Designing a minibinder against NrdR

The surface this binder covers on NrdR, a transcriptional repressor from Actinomycetota, is a patch of helices bordered by short loops. Hydrophobic side chains lie among acidic and basic ones, so a partner has both greasy and charged ground to deal with. Every effect on binding described here, like every structure, comes from computation and has not been measured in an experiment.

The target sequence, which may be one domain of the protein, is: MVKRNGVTEPFSRDKVVLGVRRACQGRDVSDDALKRLAQEVEETVRSHGSSQVHANAIGLAILEPLRALDEVAYLRFASVYKSFESAEDFESEIRLMHRRAREEDSAAGS

The starting design, a 92-residue minibinder, is: SSPVVRKAARVIGAARYFLRITKGFIPLQDIKITKIFIKALKKLRKALRRELKAQGRKSRYIKRLLRAINKLLKRLKKRLKEGEEEQARAAQ

Predicted starting complex, target first:
């Protein structure tokens, strides 16, 4: 990565909540759930030991908690974060998500 | 089966899934996804029509895929129009 302005922002839970809330429009997801998700994202980002955070590191940290929270919100967010350009990108994401759901079911109580 | 036929089946499945999980609601982010599916389905429709012509218009499976694509395009275009109207109202 080439930096010209050199400025990165401190982590912001509010920005995470705002970005995820947009993906959750029309979904039954409480503000408390969004705040808990933002806290989990902050903990994940902080565990990498950096006080400065790039936007793509934040987006990556959102993906798994959001998938667990709401599949629709996850797919909406992933389409933006991963810059989906084709229907195949979307189809591949659906397959991955369904594969993980199957694996979780098997682990939980086959 | 041909690469076009296999891709069409996968994209049809993905578009059906998208419409099912977003039933009754089109947020601004879904406008982008809807456009992606419309573009992909139009391209596949053209390729499938070419494939059907090359086979002497005998493939019932390709005809079934074309009918599914046309039905999906109608649904997706309606959702896109609804989403764009909502976006325009939000911008006022």
């Amino acid at each position: 990565m080439v930096k010209r302005n050199g400025v990165t922002e401190p982590f912001s839970r509010d920005k995470v909540v705002l970005g995820v809330r947009r993906a959750c429009q029309g979904r039954d997801v409480s503000d408390d759930a969004l705040k808990r998700l933002a806290q989990e994202v902050e903990e994940t980002v902080r565990s990498h030991g950096s006080s400065q955070v790039h936007a793509n590191a934040i987006g990556l940290a959102i993906l798994e908690p959001l998938r667990a929270l709401d599949e629709v919100a996850y797919l909406r967010f992933a389409s933006v974060y991963k810059s989906f350009e084709s229907a195949e990108d979307f189809e591949s994401e659906i397959r991955l998500m369904h594969r993980r759901a199957r694996e979780e079911d098997s682990a939980a109580g086959s | 089966s041909s690469p076009v036929v296999r891709k069409a089946a996968r994209v049809i499945g993905a578009a059906r899934y998208f419409l099912r999980i977003t039933k009754g609601f089109i947020p601004l982010q879904d406008i982008k996804i809807t456009k992606i599916f419309i573009k992909a389905l139009k391209k596949l429709r053209k390729a499938l029509r070419r494939e059907l012509k090359a086979q002497g218009r005998k493939s019932r499976y390709i005809k079934r895929l074309l009918r599914a694509i046309n039905k999906l395009l109608k649904r997706l275009k309606k959702r896109l129009k609804e989403g764009e109207e909502e976006q325009a109202r939000a911008a006022q």

The binder meets the target with its first two helices and the loop between them. Helix 1 runs past the target's Glu88, Glu91, Ile94 and His98 and reaches Val72. The loop lies against the target's Gln25, Gly26 and Arg76, while helix 2 covers Arg76, Val80, Ser86, Ala87 and Phe90. Each round applies a pair of mutations to the best design so far and is judged against it. Mutations always refer to the binder.

Round 1. The R10D and K32T variant, modelled in complex with the target, is seemingly a weaker binder. Arg10 in helix 1 rests against the target's Glu91, near the like-charged Arg95, and Lys32 in helix 2 only grazes the target's Phe84. Aspartate might relieve the repulsion from Arg95 only to meet another from Glu91, but the variant cannot be placed reliably enough to tell. The starting design stays.

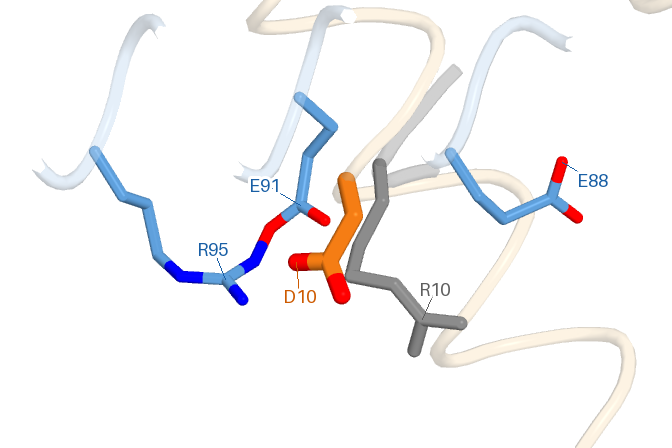
R10D near the target's Glu88, Glu91 and Arg95, with the old side chain in gray, the new one in orange and target residues in blue. Here and below, any dashes link polar atoms that lie close in one sampled model; the text counts only contacts that most of the models share.

Round 2. Consider F25Y with A40M, which tends to worsen predicted binding. The binder's loop residue Phe25 lies against the target's Gln25, Gly26 and Arg76, while Ala40 in helix 2 just brushes the target's Ala87. Both mutations add bulk, possibly more than there is room for, and the resulting complex is uncertain. Neither is kept.

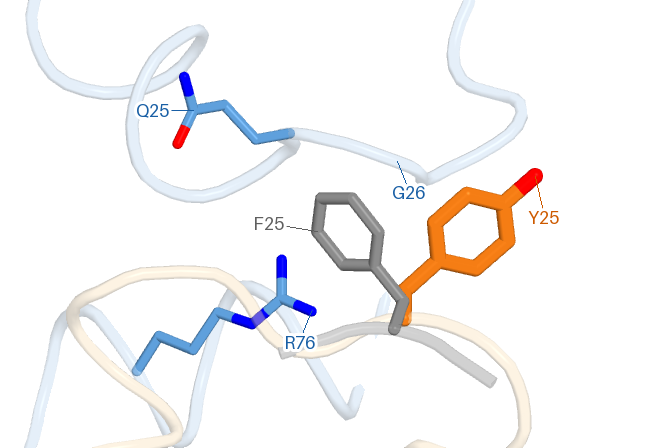
F25Y beside the target's Gln25, Gly26 and Arg76.

Round 3. Following Q29K and I36R, predicted binding is reduced. In helix 2, Gln29 contacts the target's Arg76 and Val80, and Ile36 contacts its Ser86. The variant has no dependable placement, but a lysine next to Arg76 would plausibly be repelled, and arginine replaces a compact hydrophobic group with a long charged one. The starting design remains the best so far.

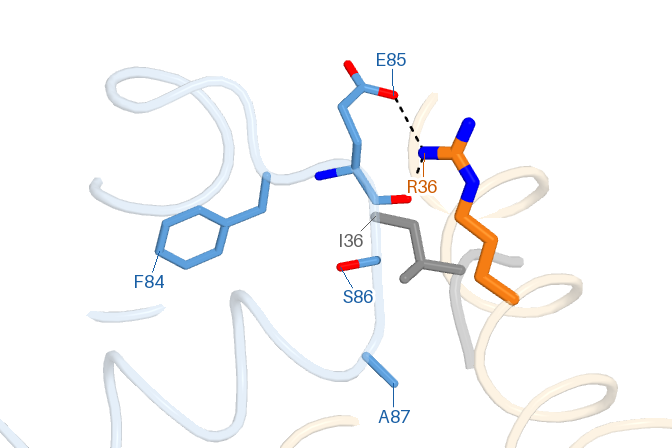
I36R with the target's Phe84, Glu85, Ser86 and Ala87.

Round 4. Modelled with the target, the I33D and I36L variant appears to be a stronger binder. Asp33 in helix 2 keeps isoleucine's contact with the target's Phe90 and adds a hydrogen bond to its Ser79. Leu36 still meets the target's Ser86 and now reaches Glu85 too. Either the polar bond or leucine's different branching could be responsible, and both mutations are carried forward.

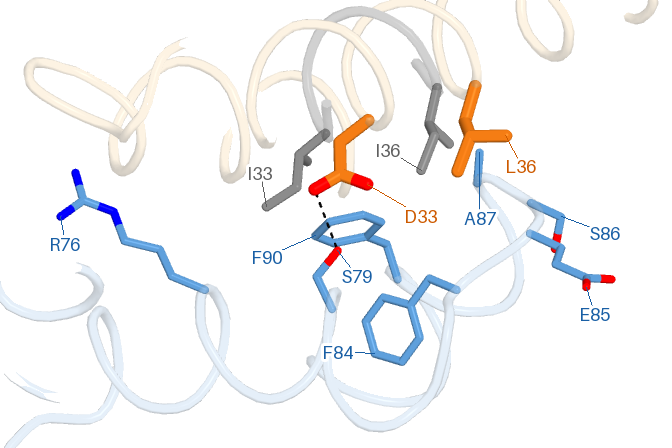
I33D and I36L among the target's Ser79, Glu85, Ser86 and Phe90.

Round 5. Take Y17F with T22S, which tends to leave predicted binding alone. Tyr17 in helix 1 sits against the target's Leu75, Ile94 and His98; phenylalanine keeps the first two and trades His98 for Met97. The ring seems able to cover this hydrophobic patch without its hydroxyl. Binder position 22 makes no lasting contact as either threonine or serine. The round 4 design stays.

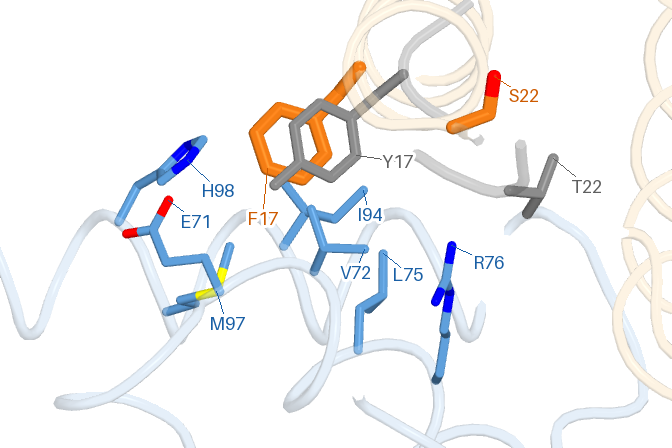
Y17F and T22S with the target's Val72, Leu75, Ile94, Met97 and His98.

Round 6. After K7R and D33I, computed binding is essentially unaltered. Arginine at position 7 in helix 1 preserves lysine's salt bridge to the target's Glu88. Ile33 gives up the hydrogen bond to the target's Ser79 but still touches that residue and Phe90, so hydrophobic contact may make up for the lost bond. The pair is not adopted.

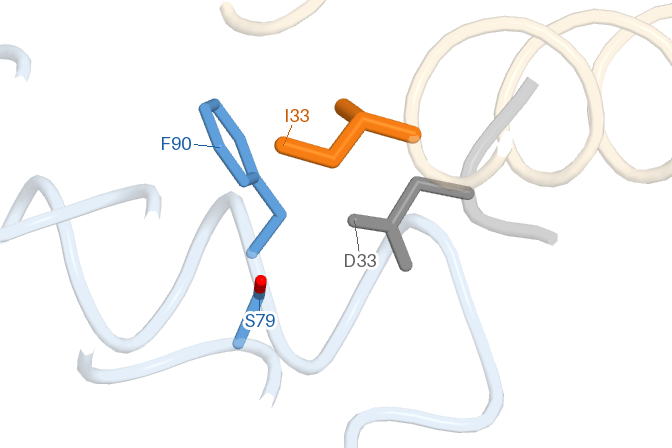
D33I beside the target's Ser79 and Phe90.

Round 7. The K7R and Y17F variant is, in the model, a much weaker binder. Lys7 pairs with the target's Glu88 and Tyr17 covers its Leu75, Ile94 and His98, but where their replacements sit is unresolved. Each mutation has already appeared in a harmless pair, and the contacts do not explain this loss. Even conservative changes may not combine safely, and these are dropped.

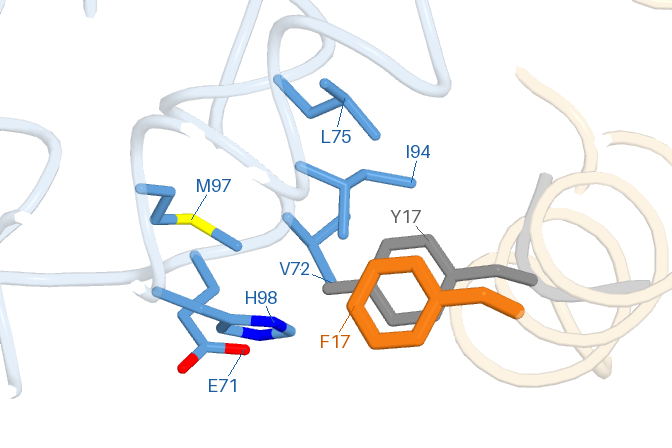
Y17F near the target's Leu75, Ile94, Met97 and His98.

Round 8. Consider R10Y with A14H, which sharply worsens predicted binding. Arg10 and Ala14, a turn apart on helix 1, both lean on the target's Glu91. No trustworthy arrangement emerges with rings in their place. Since even alanine reaches the target from position 14, histidine may be too large there, though losing arginine's charge could also matter. Both are discarded.

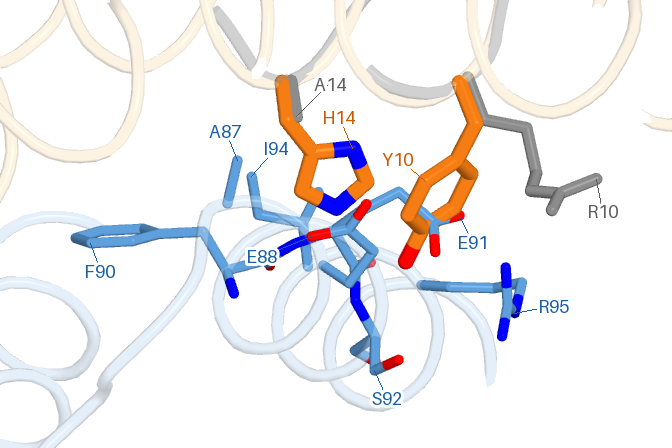
R10Y and A14H, overlaid on the earlier design's pose, with the target's Glu88, Glu91, Ile94 and Arg95.

Round 9. Following A14R and F37M, predicted binding is greatly reduced. The binder's Ala14 faces the target's Glu91, and Phe37 in helix 2 nestles against the target's Ala87 and Phe90. Arginine looks like a good partner for glutamate, yet the variant finds no convincing fit. Crowding at position 14 would agree with round 8, but the missing aromatic ring at 37 is just as plausible a cause. Neither is retained.

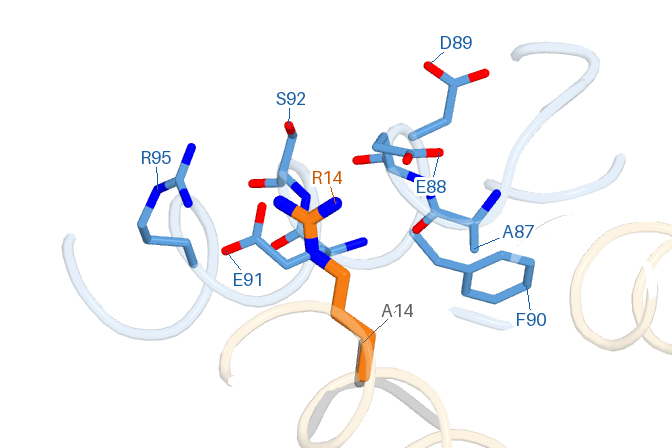
A14R, superimposed on the earlier design's pose, near the target's Ala87, Phe90, Glu91 and Arg95.

Round 10. The K7A and F25L variant, modelled on the target, looks like a far weaker binder. Alanine cannot make Lys7's salt bridge to the target's Glu88. The binder's Phe25 only skims the target's Gln25 and Arg76 in the best design so far, although its ring might also help shape the binder's loop. With the new geometry uncertain, neither loss can be singled out, and the pair is set aside.

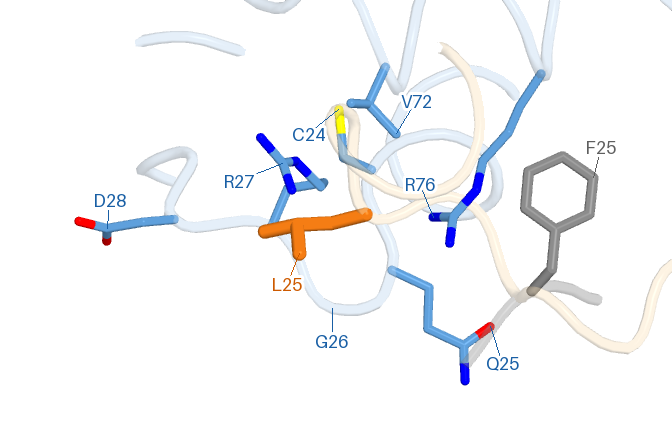
F25L, laid onto the earlier design's pose, beside the target's Gln25, Gly26 and Arg76.

Round 11. Take Y17R with F25A, which is predicted to worsen binding severely. Tyr17 loses the ring that covers the target's Leu75, Ile94 and His98, and Phe25, lightly touching the target's Gln25 and Arg76, shrinks to a methyl group. The new contacts cannot be read reliably, but charged arginine is probably a poor match for that largely hydrophobic patch. The round 4 design stands.

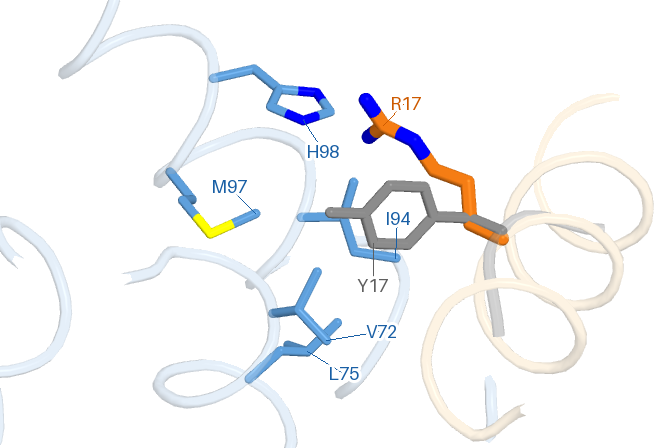
Y17R, overlaid on the earlier design's pose, with the target's Leu75, Ile94, Met97 and His98.

Round 12. After I21T and F25K, computed binding falls steeply. Ile21 in helix 1 rests on the target's Val72 and Leu75, while Phe25 makes its glancing contact with the target's Gln25 and Arg76. A lysine at 25 could be repelled by Arg76, and threonine offers less hydrophobic surface, but the model settles on no clear complex to distinguish these ideas. The pair is rejected.

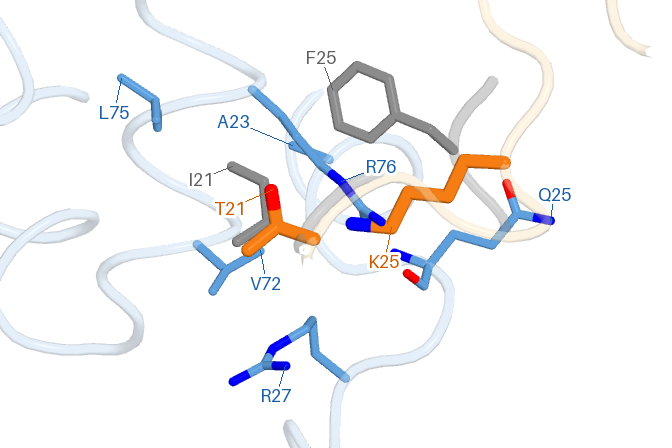
I21T and F25K, superimposed on the earlier design's pose, near the target's Gln25, Val72, Leu75 and Arg76.

Round 13. The I21T and A40G variant, modelled in complex with the target, is seemingly a much stronger binder. Thr21 keeps the target's Val72 but lets go of Leu75, and Gly40 loses alanine's faint contact with the target's Ala87. Meanwhile the binder's Leu36 gains contact with the target's Phe84. Smaller side chains may let the helices settle differently, though neither mutation can take the credit alone. Both are carried forward, and the result casts suspicion on F25K in round 12.

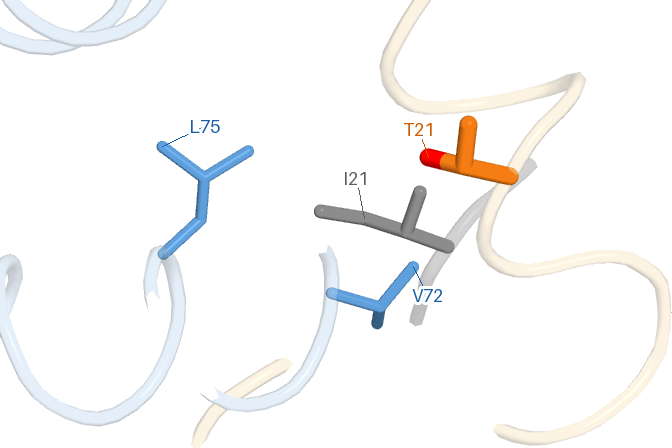
I21T beside the target's Val72 and Leu75.

Round 14. Consider F25L with L36R, which greatly worsens predicted binding. Phe25 now lies against the target's Gln25 and Gly26, and Leu36 spans the target's loop of Phe84, Glu85 and Ser86. The variant's position on the target is unclear. Leucine at 25 and arginine at 36 have each appeared in a losing pair before, suggesting that one or both fit these loops poorly. The round 13 design stays.

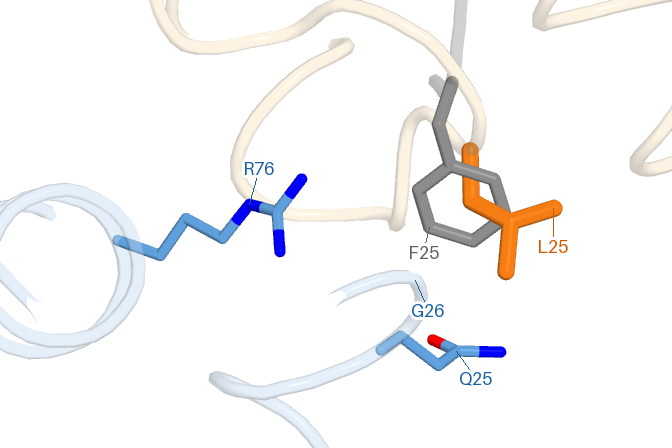
F25L, laid onto the earlier design's pose, with the target's Gln25, Gly26 and Arg76.

Round 15. Following Q29P and F37A, expected binding is much reduced. Gln29 touches the target's Arg76 and Val80 and hydrogen-bonds to its Ser79, while Phe37 sits against the target's Ala87 and Phe90. Proline cannot supply that side-chain bond and may distort helix 2, and alanine removes most of a hydrophobic contact. No credible complex results, and neither mutation is kept.

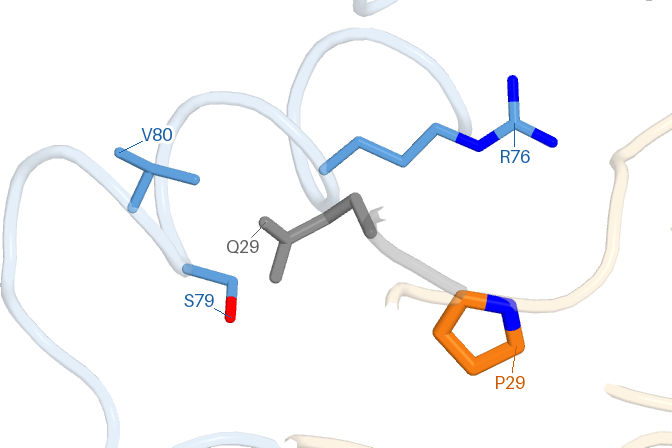
Q29P, overlaid on the earlier design's pose, near the target's Arg76, Ser79 and Val80.

Round 16. In the modelled complex, the Q29L and D33I variant appears to be a stronger binder. Leu29 keeps only the contact with the target's Arg76, and Ile33 stays on its Phe90, so neither hydrogen-bonds to Ser79 any longer. The binder's Thr22 gains contact with the target's Val72, while its Lys32 loses a hydrogen bond to the backbone of the target's Phe84 and its Leu36 slips off that residue. Hydrophobic side chains may suit Phe90 and the aliphatic stem of Arg76 by avoiding the cost of stripping water from polar groups. Both mutations are carried forward.

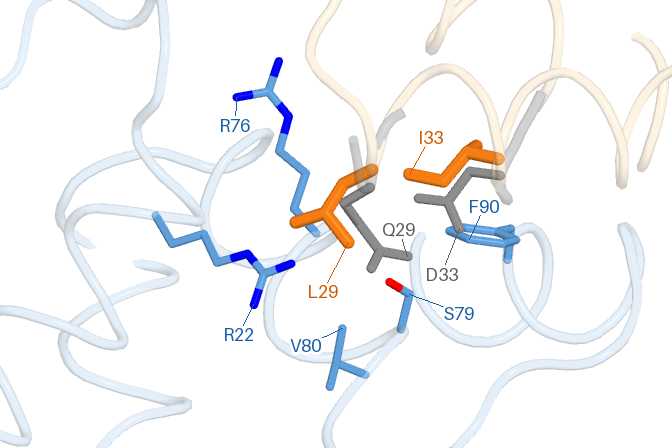
Q29L and D33I among the target's Arg76, Ser79, Val80 and Phe90.

Round 17. Take L29A with D30H, which makes predicted binding far worse. Ala29 loses leucine's contact with the target's Arg76 and scarcely reaches Ser79 and Val80. His30 still touches Arg76 but lacks aspartate's salt bridge. Elsewhere, the binder's Tyr17 gains contacts with the target's Met97 and His98, and its Phe18 with Phe90, but Thr21, Thr22 and Phe25 lose their links to the target's Arg27, Val72 and Gly26, respectively. A looser hold on Arg76 probably lets the binder shift. The round 16 design stays.

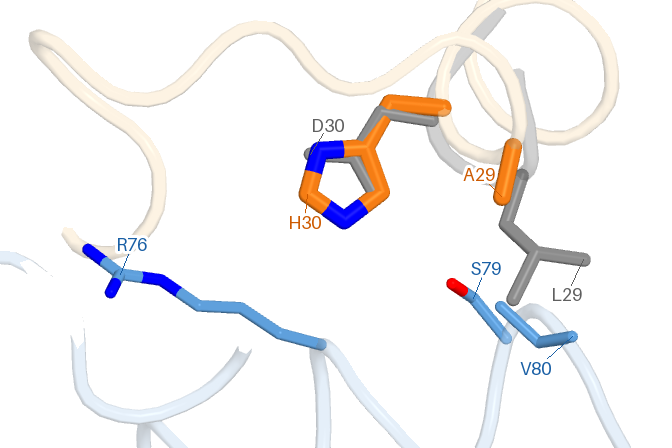
L29A and D30H, with the old binder laid onto the new pose, beside the target's Arg76, Ser79 and Val80.

Round 18. After K7H and T21E, predicted binding is about the same. His7 keeps lysine's contact with the target's Glu88 and forms a hydrogen bond to it. Glu21, like threonine, hydrogen-bonds to the target's Arg27 through its own backbone, which may be why such a different side chain is tolerated. The pair is not adopted.

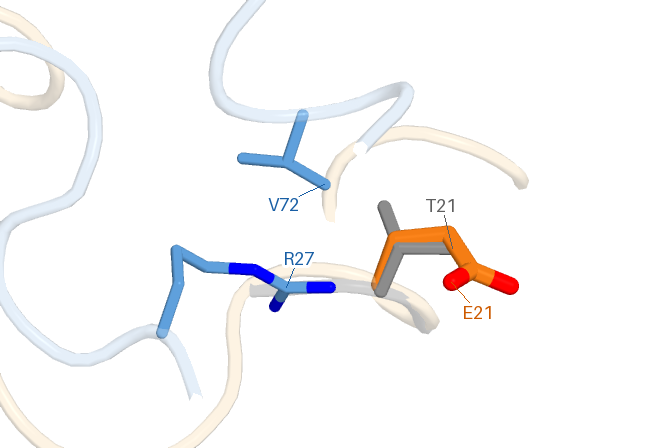
T21E near the target's Arg27 and Val72.

The best design overall is the one from round 16: SSPVVRKAARVIGAARYFLRTTKGFIPLLDIKITKLFIKGLKKLRKALRRELKAQGRKSRYIKRLLRAINKLLKRLKKRLKEGEEEQARAAQ

It carries I21T, Q29L, I36L and A40G, with position 33 back at its original isoleucine. It is predicted to bind far better than the starting design, and its interface is modelled with confidence.

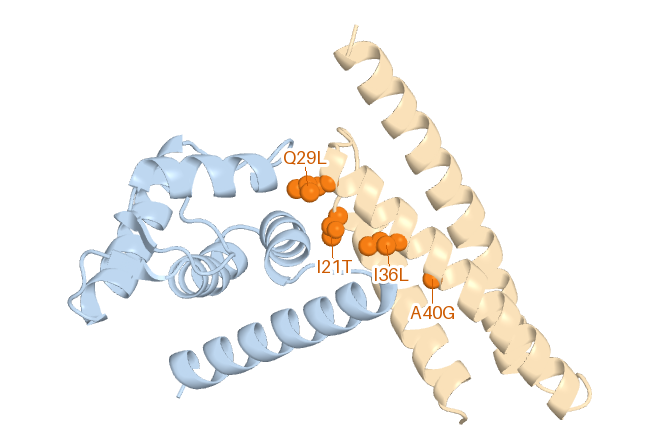
The whole final complex, with the target in pale blue, the binder in pale orange and side chains that differ from the start as orange spheres.

What does this target want from a binder? Because the mutations come in pairs, preferences at single positions are inferences. On helix 2, the predictions favor a hydrophobic face of Ile33, Leu36 and Phe37 around the target's Phe90, with a very small residue at 40, although aspartate also serves at 33. The target's Arg76 seems best held by a hydrophobic Leu29 alongside an acidic Asp30.

On helix 1, the predictions favor a basic or hydrogen-bonding residue at 7 for the target's Glu88, Arg10 and a small Ala14 against its Glu91, and an aromatic ring at 17 over its Leu75 and Ile94. Binder position 21 can be polar, with its backbone engaging the target's Arg27, and the loop does best with Phe25 against the target's Gln25 and Gly26. The changes to avoid, on these predictions, are bulk at 14, replacing Phe25 or Phe37, positive charge at 17, 29 or 36, and giving up the grip on the target's Arg76.